Engineer: The target is a DUF1398 family protein from Enterobacteriaceae: MEFNEMIHGLFQQVRSKSNFFRFLTDLKHNNVSYYIYFVATGNVKIVTKADTYISMKSHRGLIKINAHASSGLAQIAAKRHFTGITEFDQYCQELARAGVFKWVVDIEDETRHYWSKDNTLLHTENFIKPT

The starting nanobody, numbered sequentially, is: QVQLQESGGGLVQPGGSLRLSCAASGSIGRHNIAGWYRQTPGNQRELVATIDSLGNTKYADSLKGRFTISRENAENTVYLQMNSLKPEDTAIYYCKYSFNPNPWERGIYWGQGTQVTVSS

A model of the two together, with the target as the first chain:
Amino acid sequence: MEFNEMIHGLFQQVRSKSNFFRFLTDLKHNNVSYYIYFVATGNVKIVTKADTYISMKSHRGLIKINAHASSGLAQIAAKRHFTGITEFDQYCQELARAGVFKWVVDIEDETRHYWSKDNTLLHTENFIKPT
Amino acid sequence: QVQLQESGGGLVQPGGSLRLSCAASGSIGRHNIAGWYRQTPGNQRELVATIDSLGNTKYADSLKGRFTISRENAENTVYLQMNSLKPEDTAIYYCKYSFNPNPWERGIYWGQGTQVTVSS
């Protein structure tokens, strides 16, 4: 199996399974440093520790990113999603309304960083590993 | 485009204190996440602490209360105050800066490391 196909499979599996810890472990074992989720398109860019990358295009419909960014709305959107109130699509819609252009998942830190279009850090959160 | 300079490591007796510094220079975005990690031979780097440009901090559970991370945003410098040091804190300490990645530049930079040795 080619490396690109394996990475793509990992991202598809996390959407159909709720084993996020396994997903992060698999990415770490495959030398992934971080990945970027682009809110407007659903595209993903995966970056390895060797500075190689994989681009994954989404077929999702486009979402308009609000020109005015709000750290407070970004925090609310993330909290609602990770406490189970919203599904992934609603999470993306709420992040777009908050002006989140992209989020970065840092594999080694186990953190997620939310960025506006103008390079402002809107919100940072830590993953809590399931026991 | 970004250079990290760590300092403040060295030899200290058990129970002692050290303050590590990491200065970032080059093309520095004002918004970033900075942190400290440590590594012993044969092991992966482990988180010590992080601080973002919004002031939020995170610490490894085992180090809570002994280590304090802080930053000077105007000087792009992050500090790690280490108190009540124990022999098991002996490691190479690395600083890390995470920026908003773009097509022309990496989002993550690591320092060269500074040795901390806790020994009588």

Analyst: All structures and binding effects here are computed, and only experiments could confirm them.

Engineer: Do S53->R, F99->I and N100->V give stronger binding than the starting parent?

Analyst: No, predicted binding weakens sharply. In the parent, binder N100 hydrogen-bonds to target K102 and N119 and rests on W115, while the other mutated residues only graze the target. The variant has no reliable pose, so the cause is unclear.

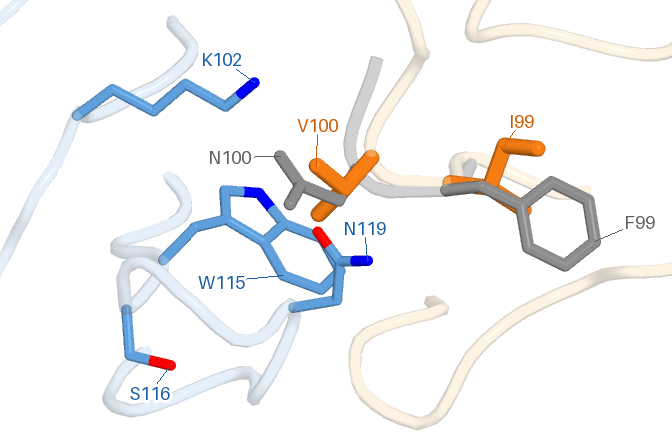
N100->V and F99->I overlaid on the parent's pose near target K102, W115 and N119, with old side chains gray, new ones orange and target residues blue. Dashes in these pictures mark polar contacts in a single prediction; some don't hold up in repeat predictions, and the text doesn't count them.

Engineer: What's the verdict on S53->T, F99->Y and P101->S?

Analyst: Favourable: predicted binding improves greatly, making this the new parent. Binder position 53 still grazes target L121, Y99 makes no lasting contact, and S101 gives up proline's contacts with target Y34, I36, K102 and V104. Elsewhere, binder N56 gains packing on target T124, and T57 a backbone hydrogen bond to N126. Removing proline may let CDR3 settle differently, but no mutation can be credited alone.

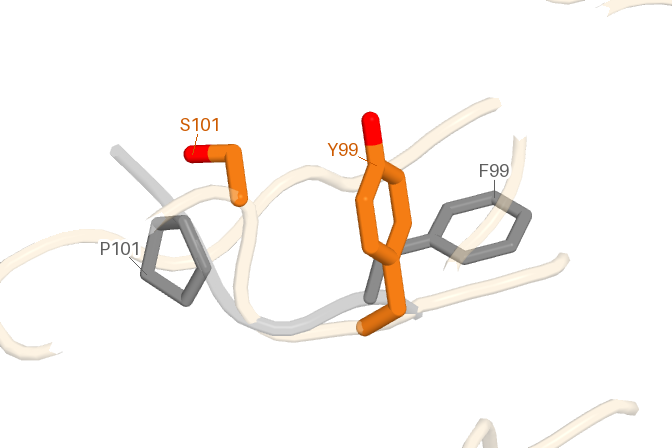
P101->S and F99->Y, with the old binder overlaid on the new pose.

Engineer: True or false: R106->W in CDR3 would boost affinity.

Analyst: True, predicted affinity goes up, and the mutation is kept. Arginine packs on target Y34 and V104 and forms a salt bridge with target D106. Tryptophan loses the bridge but keeps the packing and reaches W115. This largely hydrophobic patch seems to suit a broad ring better than a charge.

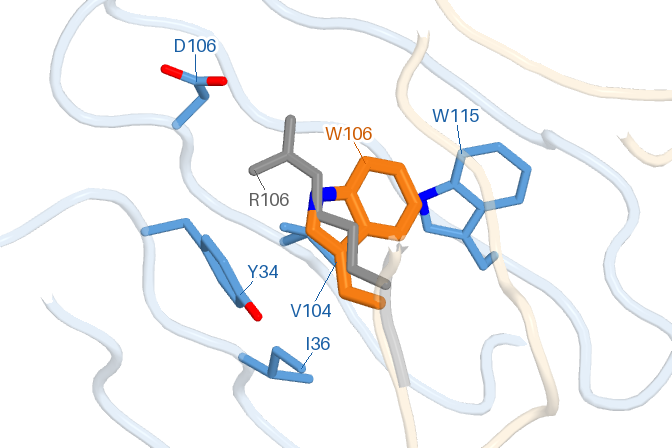
R106->W beside target Y34, V104, D106 and W115.

Engineer: Do D52->G, L54->I and T57->V in CDR2 strengthen binding?

Analyst: No, modelled binding weakens. Glycine loses aspartate's hydrogen bond to target T124 and its packing on L121, and V57 lacks the backbone hydrogen bond to target N126. Binder I54 still packs on L121, so the lost polar contacts are the likelier cause.

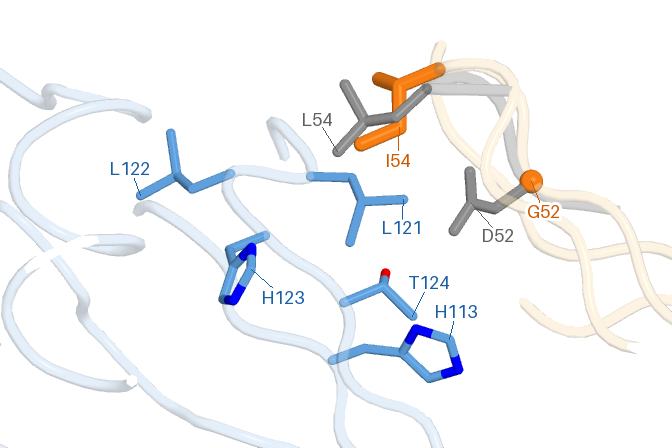
L54->I and D52->G near target H113, L121 and T124.

Engineer: What's the verdict on H31->Y, N32->S and E105->Y?

Analyst: Unfavourable, with weaker predicted binding. In CDR1, Y31 keeps histidine's packing on target W115, T120 and L121 but loses its hydrogen bond to L121's backbone, and S32 gives up a faint touch on W115. In CDR3, Y105 loses the salt bridge to target K45. Either polar loss could matter.

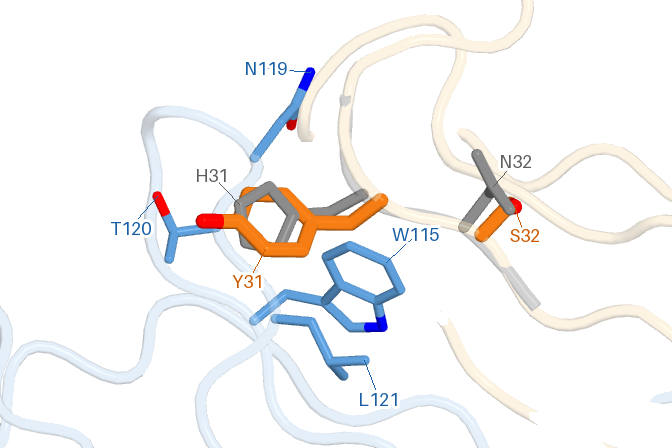
H31->Y and N32->S near target W115, T120 and L121.

Engineer: True or false: T53->I, N100->D and N102->D would raise affinity.

Analyst: False; predicted affinity drops steeply. Binder I53 gains packing on target L121, and D100 trades a hydrogen bond to target K102 for a salt bridge but leaves W115. Binder position 102 remains peripheral, while K58 loses hydrogen bonds to the target's D109 and E110 backbone. The new bridge may not repay the cost of stripping water from added charges.

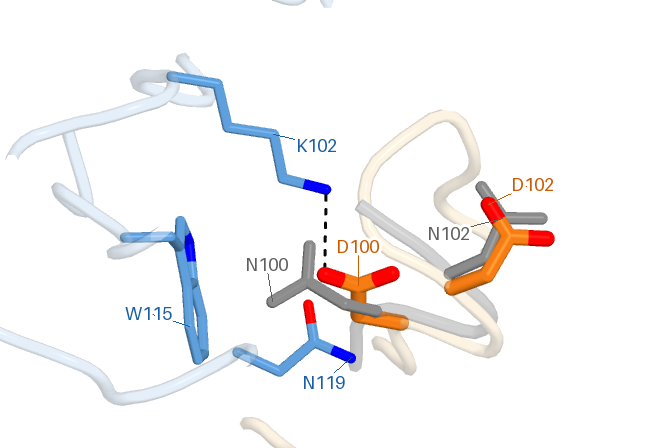
N100->D and N102->D near target K102, W115 and N119.

Engineer: Do L54->G, N100->S and I108->P bind more strongly than the parent?

Analyst: No; predicted binding roughly matches it, and the parent stays. Glycine loses packing on target L121, serine keeps the hydrogen bond to target K102 and adds one to N119, and proline still rests on target Y34. Gains and losses may cancel.

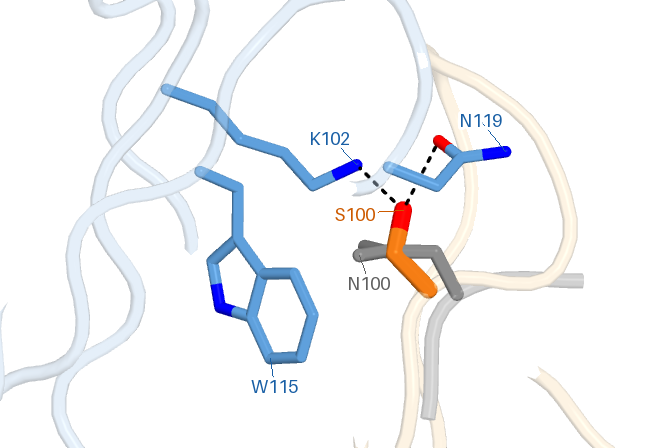
N100->S beside target K102, W115 and N119.

Engineer: What's the verdict on K96->H?

Analyst: Unfavourable, with far weaker predicted binding. This CDR3 lysine forms salt bridges with target D106 and D109. Histidine, shorter and mostly uncharged, holds neither. The pose shifts, and framework R45 loses its bridge to target E108. The lysine appears to anchor the binder on this acidic patch.

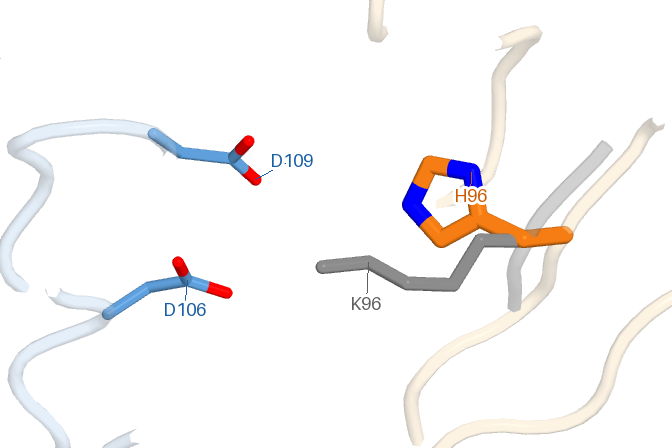
K96->H with target D106 and D109.

Engineer: True or false: I33->F in CDR1 would boost affinity.

Analyst: False; computed affinity goes down. Phenylalanine keeps isoleucine's packing on target H113 and W115 and extends to L121 and T124. However, binder H31 loses its hydrogen bond to target L121, and binder N56 leaves T124. The ring probably crowds its neighbours.

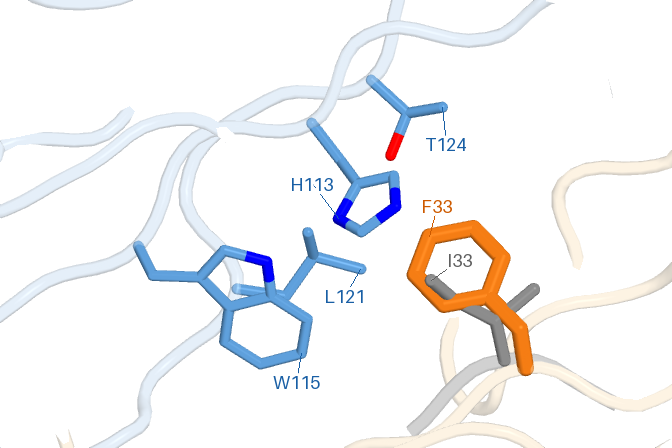
I33->F among target H113, W115, L121 and T124.

Engineer: Do D52->Y, L54->I and N102->K strengthen binding?

Analyst: No, predicted binding weakens greatly. Tyrosine packs on target H113 and hydrogen-bonds there instead of to T124. Binder I54 loses L121, binder N56 and K58 lose packing, and the new lysine only skims the target. Since I54 reaches L121 when paired with G52, tyrosine's bulk may be displacing CDR2.

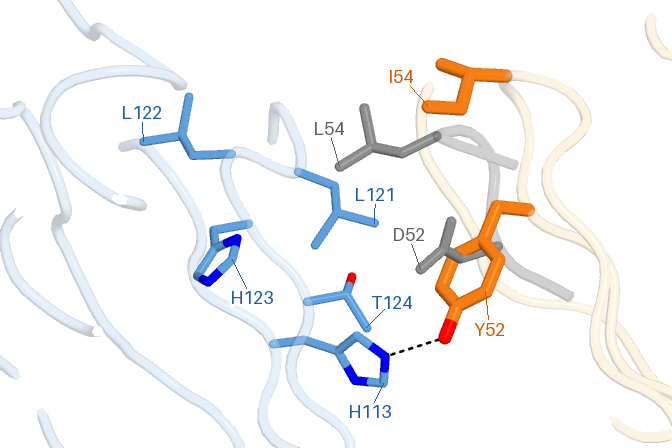
D52->Y and L54->I near target H113, L121 and T124.

Engineer: What's the verdict on G29->A, P103->A and W106->F?

Analyst: Neutral. Predicted binding is essentially unchanged, so none is kept. Binder position 29 makes no lasting contact either way. A103 retains proline's contacts with target F101, K102 and K117, and F106 covers target Y34, V104 and W115 as tryptophan does, suggesting a smaller ring suffices.

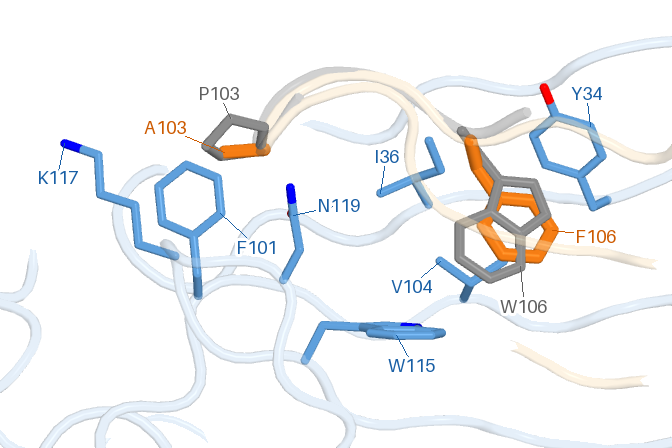
P103->A and W106->F near target Y34, F101, V104, W115 and K117.

Engineer: True or false: A34->M, N56->T and N100->P would raise affinity.

Analyst: True, predicted affinity rises, and this becomes the parent. Binder position 34 stays off the target, and T56 packs on target T124 as asparagine does. P100 loses the hydrogen bond to target K102 but keeps packing on W115 and N119 and gains a backbone hydrogen bond to N119. Binder R30 and Y37 also gain hydrogen bonds. Proline may steady CDR3, though its share isn't isolated.

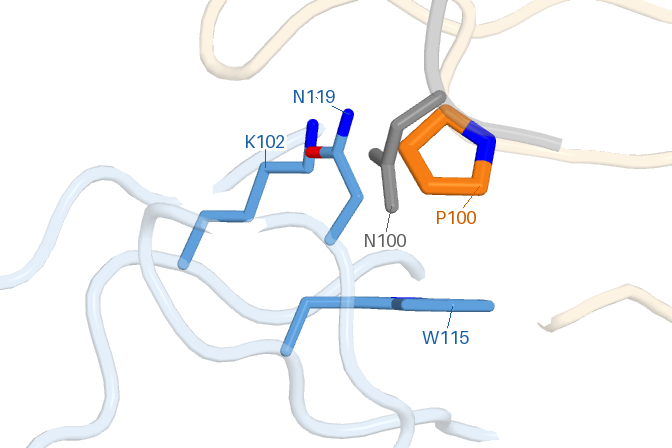
N100->P beside target K102, W115 and N119.

Engineer: Do P103->A, W104->Y and W106->F give stronger binding?

Analyst: No; modelled binding about equals that of the parent, which stays. Binder A103 preserves proline's contacts. Y104 keeps target F101 but loses F38 and K117, while F106 adds target I36. Both aromatic sites seem to tolerate smaller rings.

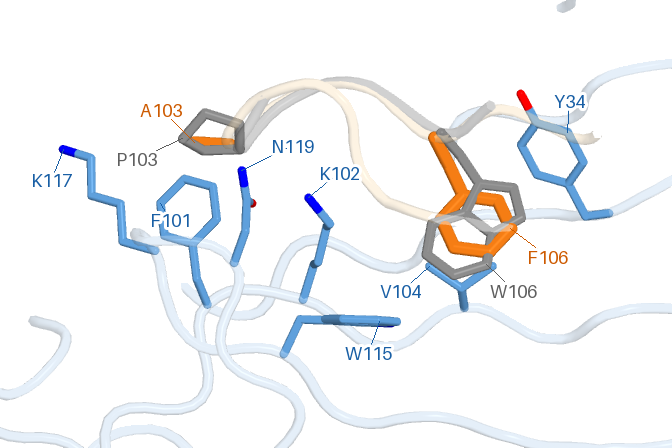
W106->F and P103->A near target Y34, F101, V104 and W115.

Engineer: What's the verdict on P103->L?

Analyst: Neutral, with predicted binding about level, so proline stays. Leucine likewise packs on target F101 and K117 and keeps the backbone hydrogen bond to target K102, though binder P100 and W104 lose some contact. A main-chain bond needs no particular side chain, which may explain the tolerance.

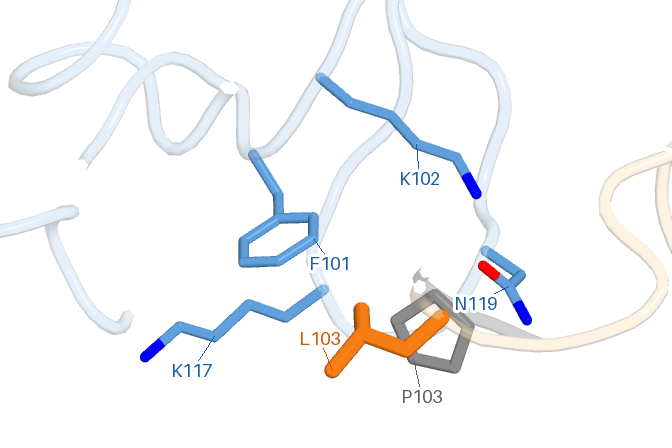
P103->L beside target F101, K102 and K117.

Engineer: True or false: H31->F would boost affinity.

Analyst: False; predicted affinity falls sharply, and no dependable pose emerges. Histidine packs on target W115, T120 and L121 and hydrogen-bonds to L121's backbone. Phenylalanine's ring cannot make that bond. The Y31 variant also loses it, suggesting that an aromatic ring alone is insufficient.

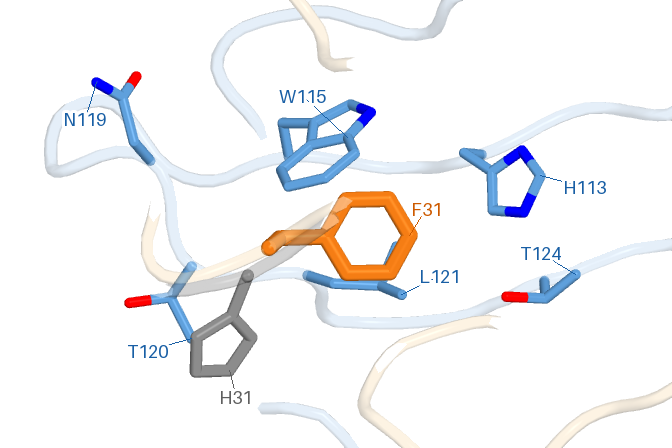
H31->F overlaid on the parent's pose near target W115, T120 and L121.

Engineer: Which design is best overall?

Analyst: The one carrying A34->M, S53->T, N56->T, F99->Y, N100->P, P101->S and R106->W, predicted to bind far better than the start: QVQLQESGGGLVQPGGSLRLSCAASGSIGRHNIMGWYRQTPGNQRELVATIDTLGTTKYADSLKGRFTISRENAENTVYLQMNSLKPEDTAIYYCKYSYPSNPWEWGIYWGQGTQVTVSS

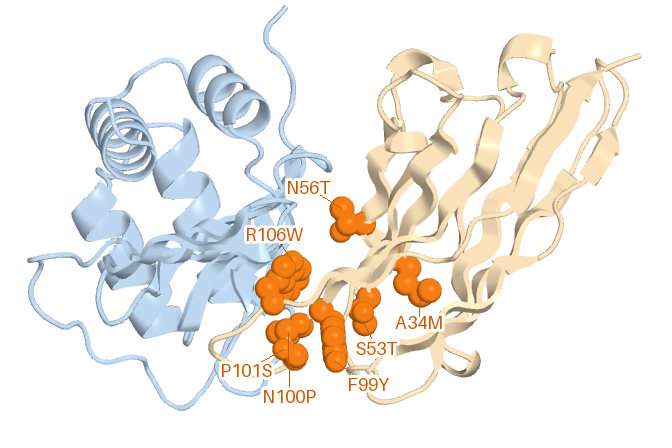
The final complex, with the target pale blue, the binder pale orange and mutated side chains as orange spheres.

Engineer: What does this target want from a binder?

Analyst: The predictions favor positive charge facing target D106, E108 and D109, supplied by binder K96 and R45. They favor histidine at binder 31, bonding to target L121's backbone, and an aromatic at binder 106 over target Y34, V104 and W115. Compact I33 and D52 suit the surface around target H113 and T124, with binder T57 and K58 holding the region near N126.

In CDR3, the best design pairs P100 with S101 and sets E105 against target K45, though these choices aren't tested singly. Position 103 accepts proline, alanine or leucine. The predictions argue against removing K96's charge, replacing H31 or enlarging I33 and, less certainly, against glycine or tyrosine at 52 and paired acids at 100 and 102.